# Nanobody mutations at the interface with a DUF1491 protein

The target is a DUF1491 family protein from Rhodospirillales. The site spans its N-terminal segment, the helix that follows, a patch of strand residues and the C-terminal tail.

Target sequence: MDSVSWDEERIASHVWIMAGIRSSNQRGIPAMLRHRGEAMSGLLLLKIALLDGTARAYTQQRDLDGRLGWMGVPRDEALPEPEIEAYLERTLARDPDLWLVEVEDPQGRNPFAETALG

Starting nanobody (VHH): QVQLVESGGGLVQAGDSLRLSCAASGRTDSTIVMGWFRQALGKEREFVAVIVWVIGITYYTDSVKGRFTISRDNAKNTVYLQMNSLKPEDTAVYYCARFAPPGGNIRLSPSNVDYWGQGTQVTVSS

Co-folded model of the target and the binder:
């Protein structure tokens, strides 16, 4: 349980995860929640189904500057979907606080990642 | 790199309204959390209001609830702060902020902001 100061309000994980799902669907990239994690602080595990029998998966990791980014898991490449599914199952078994979102996109876009504004 | 440009500050009388604007350029994501902080002379920068884009959920510090409204224009990549019933205590430099990309919960504190605007002065005389 976190200690809080007078100015410590928080935006819960369930809020920004649901925002991302809705945004993805609004942009025509189907997204769905597969597993509800810990509502306040759970991190996001993302699967991108490429619809050709392969998928990519990502987890959130902080870089050396402390910025949160996306790391391809188990490797940064498209893998056979059963291999991705086995990885996701193991990962959720070890950490059920994680959220799992599945996206369907043949282009492999991560709808939670930053893009240029123009 | 993200740039945030505020406008709309000024000198007003107690009870007046002002509308601040913050135009964002550079990068975006689908879960952008943006908002406003303020810093009165001699005080720490404090949270005022934030909006979670797309779903439109908003959070306000207690002292501005019911008087300030945060909103956005997605087409213009712009966040607004409508400030009604202004009080001398609202006098501060107001900063537009974009929070770091989400991961776990997000504290509404300056330490979780990755981009700041230049600030715009709001002065409310009695």
């Amino acid at each position: 349980m976190d200690s809080v100061s007078w100015d410590e309000e928080r935006i819960a994980s369930h809020v920004w995860i649901m925002a991302g799902i809705r945004s993805s669907n609004q942009r025509g990239i189907p997204a769905m929640l597969r597993h509800r994690g810990e509502a306040m602080s759970g991190l996001l595990l993302l699967k991108i189904a490429l619809l050709d029998g392969t998928a990519r998966a990502y987890t959130q990791q902080r870089d050396l500057d402390g910025r949160l980014g996306w790391m391809g898991v188990p490797r940064d490449e498209a893998l056979p979907e059963p291999e991705i599914e086995a990885y996701l199952e193991r990962t959720l078994a070890r950490d059920p606080d994680l959220w799992l979102v599945e996206v369907e996109d043949p282009q492999g876009r991560n709808p939670f990642a930053e893009t240029a504004l123009g | 790199q993200v740039q945030l440009v505020e406008s709309g500050g000024g000198l007003v009388q107690a009870g007046d309204s002002l509308r601040l604007s913050c135009a964002a350029s550079g990068r975006t994501d689908s879960t952008i959390v943006m908002g406003w902080f303020r810093q009165a002379l001699g005080k720490e920068r404090e949270f005022v209001a934030v909006i979670v884009w797309v779903i439109g959920i908003t959070y306000y510090t207690d002292s501005v609830k019911g008087r300030f409204t945060i909103s956005r224009d997605n087409a213009k990549n712009t966040v607004y702060l409508q400030m009604n019933s202004l009080k001398p205590e609202d006098t501060a430099v107001y900063y537009c902020a974009r929070f770091a990309p989400p991961g776990g919960n997000i504290r509404l504190s300056p330490s979780n902001v990755d981009y700041w605007g230049q600030g715009t002065q709001v002065t409310v005389s009695s």

All structures and outcomes here are computational predictions, and none has been tested experimentally. Numbering is sequential along each chain, with no antibody scheme applied. Each step mutates the binder in the best design so far, called the reference.

## CDR1 and CDR3 at the target's termini

Step 1 combines p.Gly26Arg, p.Ser30Phe and p.Leu108Gly. Binder Gly26 and Ser30 hydrogen-bond to the backbone of target Leu117 and Pro111, respectively, while Leu108 pairs backbones with target Glu9 and rests against Glu9 and Ile11. The variant ranks lower and is dropped. It has no reliable pose, so the cause cannot be traced.

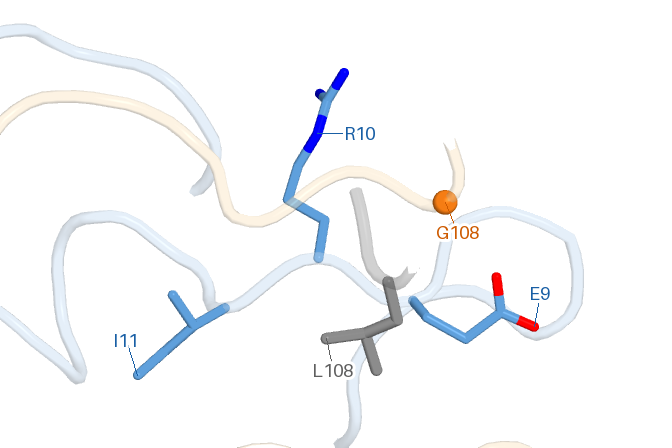
The p.Leu108Gly site, with the old residue in gray, the new in orange and target Glu9, Arg10 and Ile11 in blue. The close-ups each come from a single predicted structure, whose polar contacts are dashed; a bond that most other predictions lack is treated as absent in the text.

Step 2, p.Asp114Lys, reverses a charge that pairs with target Arg67. It scores level with the reference, which stays. The lysine pairs with target Glu114 instead, so one salt bridge plausibly offsets the other.

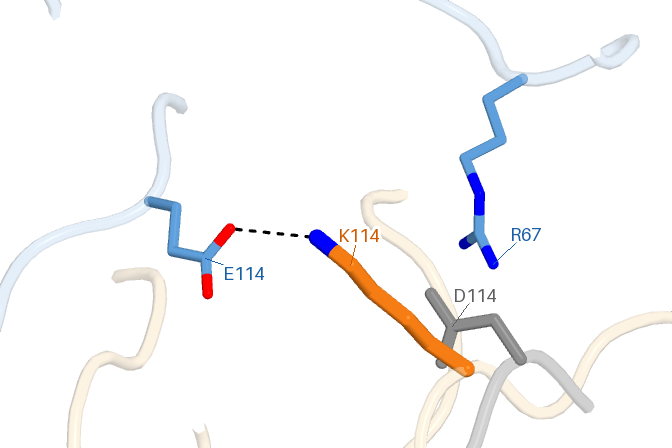
The p.Asp114Lys site with target Arg67 and Glu114.

Step 3 introduces p.Thr31Tyr, p.Ile57Val and p.Asn105Leu. Binder Thr31 grazes target Trp16, Gly20 and Phe112, Ile57 contacts target Val15, and Asn105 hydrogen-bonds to target Arg10 and Ser41. The combination underperforms in silico and is discarded. Its placement is uncertain, though leucine's inability to make side-chain hydrogen bonds may contribute.

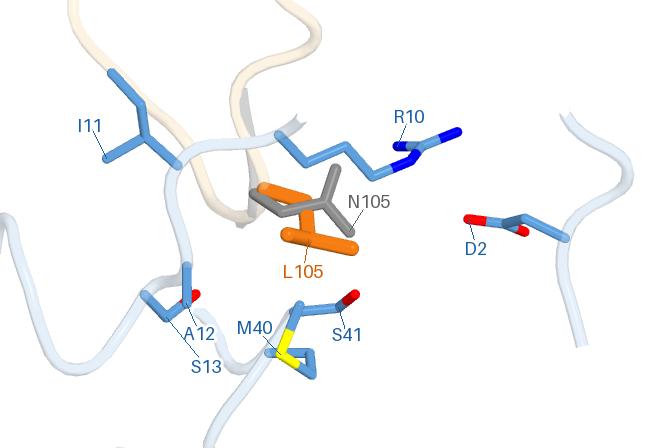
The p.Asn105Leu variant laid onto the earlier pose, near target Arg10, Met40 and Ser41.

Step 4 makes only p.Leu108Val, where the leucine lies against target Glu9 and Ile11. The result is a poorer predicted binder and is not kept. No dependable pose emerges, but the shorter, β-branched valine may fail to reach the surface that leucine covers.

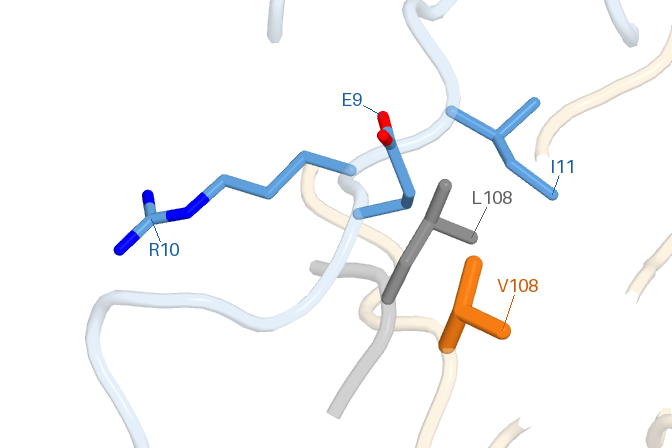
The p.Leu108Val site with target Glu9, Arg10 and Ile11.

## The helix face and its surroundings

Step 5 pairs p.Ile55Leu with p.Ile106Thr. Binder Ile55 sits against target Ala19 and Arg22, and Ile106 meets target Ile11 through both side chain and backbone. The pair ranks higher and becomes the reference. Leu55 now contacts target Val15 and Ala19, Thr106 keeps only the backbone bond, and binder Asn105 loses its bond to target Ser41. Leucine may suit the nonpolar helix face better, although neither mutation is tested alone.

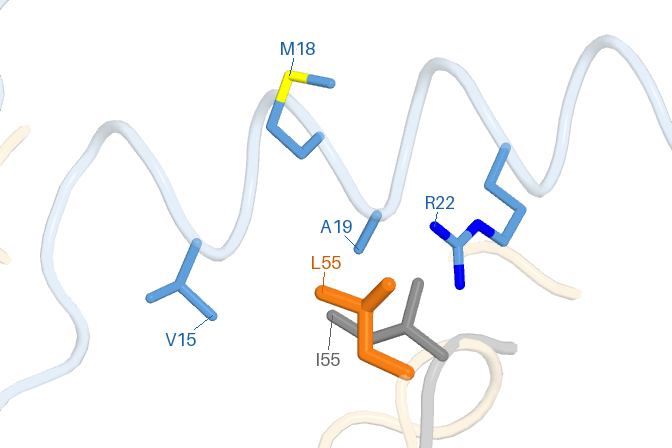
The p.Ile55Leu site with target Val15, Met18, Ala19 and Arg22.

Step 6 applies p.Arg27Glu, p.Tyr59Arg and p.Arg107Trp. Binder Arg27 skims target Thr115 and Ala116, Tyr59 contacts target Ile11, and Arg107 lies against target Arg10 despite their like charges. The variant scores far below the reference and is rejected. It cannot be placed confidently, but putting a charge beside the hydrophobic target Ile11 is one possible cost.

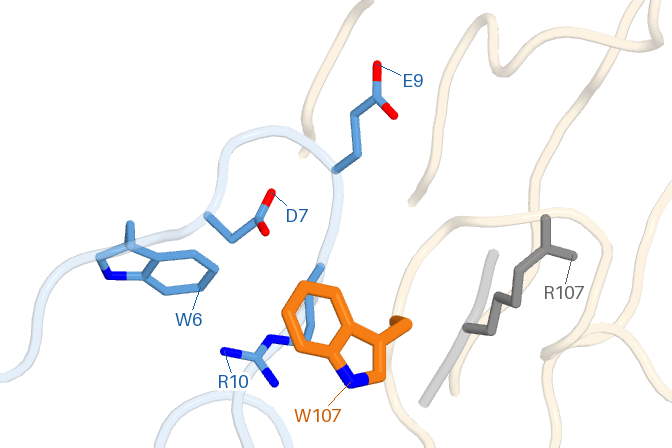
The p.Arg107Trp site with target Trp6, Asp7, Glu9 and Arg10.

Step 7, p.Pro101Leu, replaces a proline in faint contact with target Leu68 and Phe112 to Glu114. It comes out ahead in the prediction and is carried forward. Leu101 only brushes target Trp16, but the nanobody repositions. Binder Val52, Leu55 and Ile57 gain packing against target Ile11, Met18 and Val15, respectively, while losses include the salt bridge from binder Arg98 to target Glu114. Removing proline's backbone constraint may let CDR2 settle against the helix.

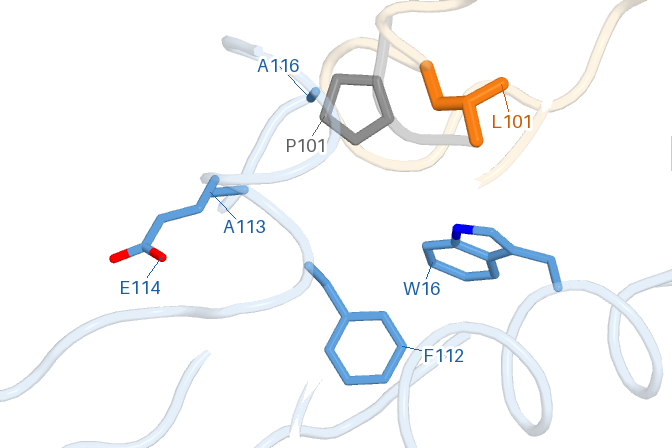
The p.Pro101Leu site with target Trp16, Phe112 and Glu114.

Step 8 combines p.Asp29Ala and p.Gly104Asp. Binder Asp29 lightly touches target Ser23 and Arg27, as Gly104 does target Trp16, Gln60, Leu68 and Trp70. The design ranks far lower and is discarded. No credible pose results, though a carboxylate may be hard to accommodate in glycine's largely nonpolar surroundings.

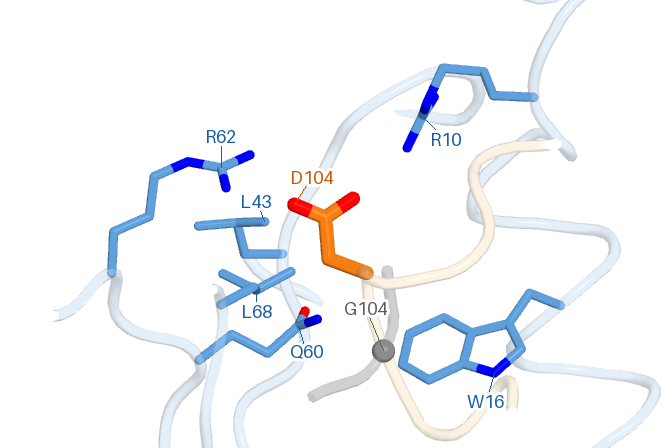
The p.Gly104Asp variant laid onto the earlier pose, near target Trp16, Gln60 and Leu68.

Step 9 joins p.Asp29Ser, at the same peripheral position, to p.Leu55Phe, where leucine contacts target Val15, Met18, Ala19 and Arg22. This is a much poorer predicted binder, and the reference stands. The pose is unresolved, and the ring may be too bulky for this patch. Because steps 8 and 9 both remove binder Asp29, a cost there cannot be excluded.

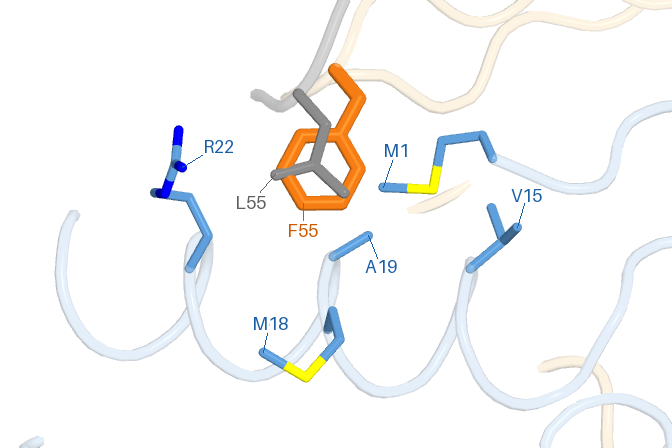
The p.Leu55Phe site with target Val15, Met18, Ala19 and Arg22.

## CDR3 along target Glu9 to Trp16

Step 10 makes p.Leu101Met and p.Thr106Pro. Binder Leu101 grazes target Trp16, while Thr106 by now hydrogen-bonds to target Arg10 and Ile11 and contacts Ile11 and Trp16. The variant falls far behind in the prediction and is dropped. Met101 finds no stable partner, and Pro106 retains only packing and a backbone bond with target Ile11. Loss of the threonine hydroxyl or stiffening of the loop may be responsible.

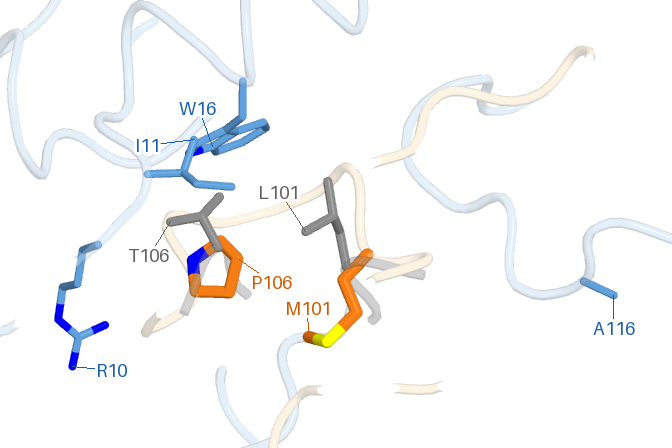
The p.Thr106Pro and p.Leu101Met sites with target Arg10, Ile11, Trp16 and Ala116.

Step 11 introduces p.Ser30Asp and p.Leu108Phe. Binder Ser30 skims target Arg27, Glu114 and Thr115, and Leu108 lies across target Glu9 to Ile11. The pair outperforms the reference in silico and replaces it. Asp30 only brushes the tail, while Phe108 preserves leucine's contacts, perhaps covering them more fully with its flat ring. Binder Leu101 gains packing against target Ile11 and a backbone hydrogen bond to target Trp16, as binder Val33 and Val52 leave Ile11. The two mutations' contributions cannot be separated.

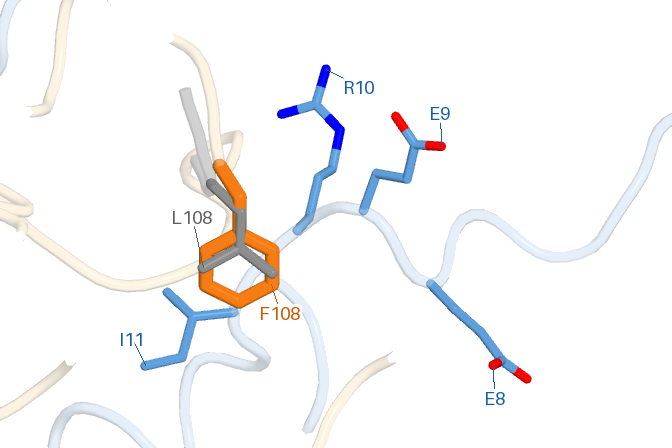
The p.Leu108Phe site with target Glu8 to Ile11.

Step 12, p.Gly103Val, adds a side chain where glycine lightly touches target Ile11, Trp16, Gln60 and Leu68. It scores below the reference and is not retained. The valine packs against target Trp16, but binder Leu101 loses target Ile11, and binder Val54 and Tyr59 lose hydrogen bonds. The added bulk appears to unsettle contacts elsewhere.

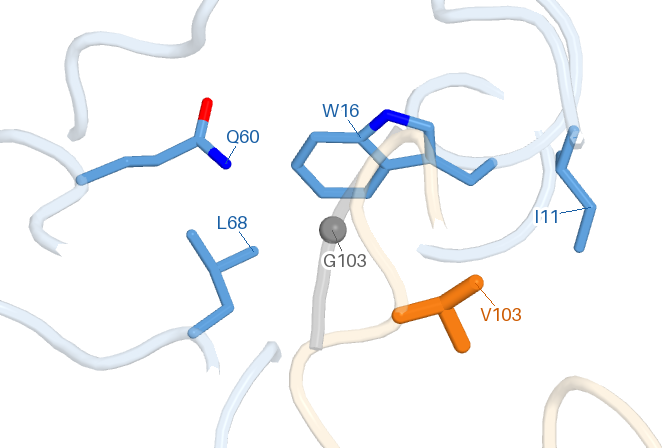
The p.Gly103Val site with target Ile11, Trp16, Gln60 and Leu68.

Step 13 couples p.Ile57Thr, over target Val15, with p.Phe108Trp, over target Glu9 to Ile11. The variant ranks far lower and is set aside. Both new residues keep those partners, and Trp108 adds a hydrogen bond to the backbone of target Glu8, although binder Leu101 loses its bond to target Trp16. These contacts do not readily explain so large a decline.

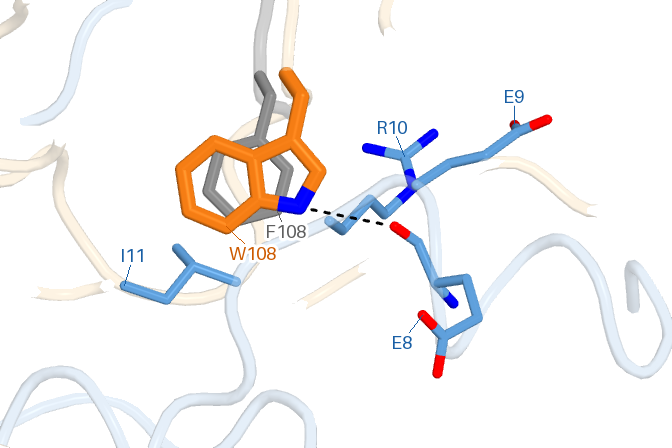
The p.Phe108Trp site with target Glu8 to Ile11.

## The CDR2 tip and the contacts around target Arg10

Step 14, p.Val54Asn, alters a residue that contacts target Ala19 and Arg22 and bonds to the latter through its backbone. The ranking is essentially unchanged, so the reference keeps valine. Asparagine adds a hydrogen bond to the backbone of target Ala19, which may only repay the cost of desolvating its amide.

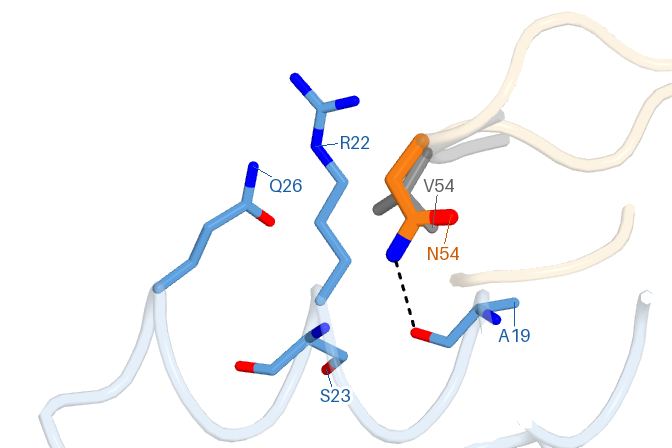
The p.Val54Asn site with target Ala19, Arg22, Ser23 and Gln26.

Step 15 combines p.Ile32Tyr and p.Arg107Tyr. Binder Ile32 contacts target Thr115, while Arg107 lies against target Arg10 and forms a salt bridge with target Asp7. The design underperforms badly in silico and is discarded. In a shifted pose, Tyr32 has no lasting contact and Tyr107 rests on target Trp6 and Arg10. Aromatic packing may be a poor substitute for charge pairing with this acidic segment.

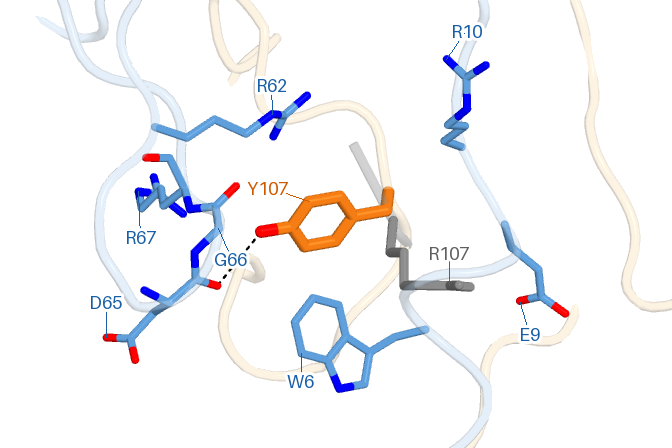
The p.Arg107Tyr site with target Trp6, Glu9 and Arg10.

Step 16 makes p.Arg107Glu, at the same salt-bridging arginine, and p.Asn112Gln, at a residue that grazes target Arg67. It comes out far behind in the prediction and is dropped. No trustworthy pose is available. Glutamate might seem to complement target Arg10, but repulsion from target Asp7, Glu8 and Glu9 could outweigh that attraction.

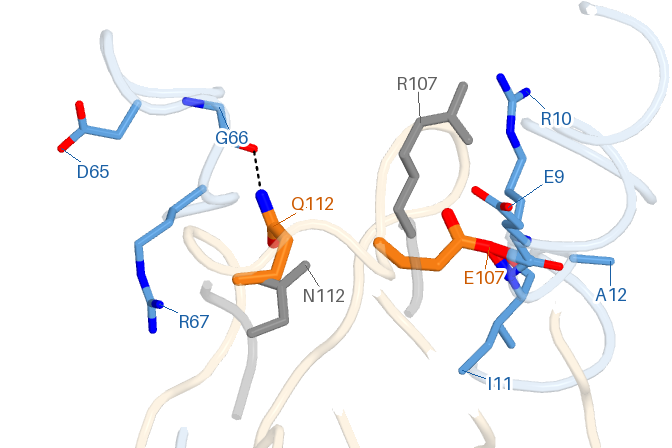
The p.Arg107Glu and p.Asn112Gln sites with target Glu9, Arg10 and Arg67.

Step 17 applies p.Asp29Phe, p.Trp53Val and p.Val54Asn. Binder Asp29 skims target Arg27, Trp53 has no persistent partner, and Val54 sits on target Ala19 and Arg22. The variant is a better predicted binder and becomes the reference. Asn54 again bonds to target Ala19, while Phe29 and Val53 make no stable contact. Binder Leu101 gains backbone bonds with target Leu117 and Gly118, and Arg107 gains a salt bridge with target Glu9. Since p.Val54Asn alone is neutral, the gain probably involves one or both other mutations, perhaps through loop shape.

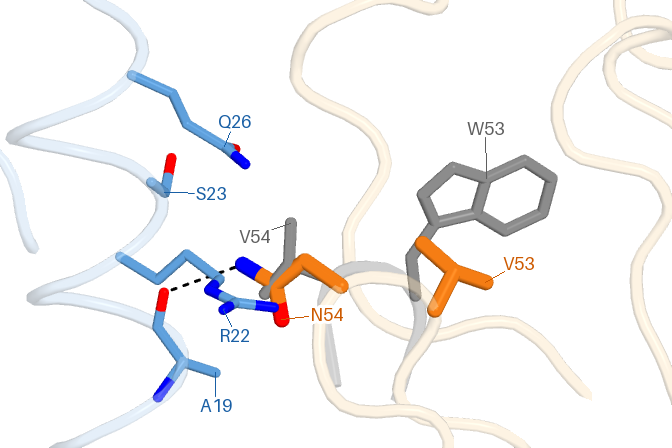
The p.Val54Asn and p.Trp53Val sites with target Ala19, Arg22, Ser23 and Gln26.

Step 18 pairs p.Asn105Ser with p.Thr106Arg. Both original residues make backbone bonds with target Ile11, and Asn105 also engages target Arg10 and Ser41. The pair scores far below the reference and is rejected. The nanobody moves, Ser105 disengages and Arg106 keeps its backbone bond. Losing the asparagine's contacts or adding positive charge near target Arg10 could each contribute.

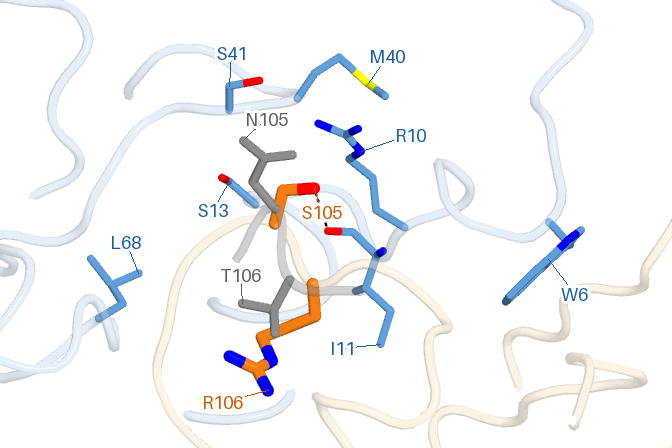
The p.Thr106Arg and p.Asn105Ser sites with target Arg10, Ile11 and Ser41.

## The interface as a whole

The best design is that of step 17, which ranks far above the start and has a confidently predicted interface. It carries p.Asp29Phe, p.Ser30Asp, p.Trp53Val, p.Val54Asn, p.Ile55Leu, p.Pro101Leu, p.Ile106Thr and p.Leu108Phe.

Final sequence: QVQLVESGGGLVQAGDSLRLSCAASGRTFDTIVMGWFRQALGKEREFVAVIVVNLGITYYTDSVKGRFTISRDNAKNTVYLQMNSLKPEDTAVYYCARFALPGGNTRFSPSNVDYWGQGTQVTVSS

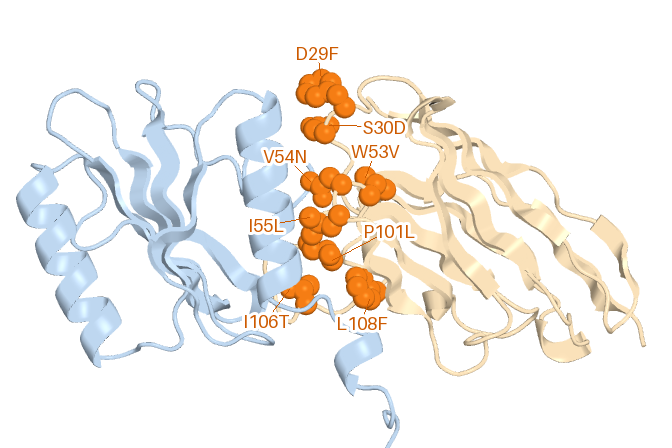
The final complex, with the target in pale blue, the binder in pale orange and mutated side chains as orange spheres.

The predictions favor a CDR3 that pairs its backbone with target Glu9 to Ile11, using compact polar residues at binder 105 and 106 (asparagine and threonine), arginine at 107 and phenylalanine at 108. They also favor leucine at binder 101, linking target Ile11, Trp16 and the tail. In CDR2, aliphatic Val52, Leu55 and Ile57 cover the helix around target Val15, Tyr59 rests on target Ile11, and position 54 accepts valine or asparagine.

Valine at binder 103 or 108 is disfavored even as a single mutation. Combined mutations suggest, less directly, avoiding aspartate at 104, proline or arginine at 106, phenylalanine at 55, tryptophan at 108, and replacement of binder Ile57, Asn105 or Arg107.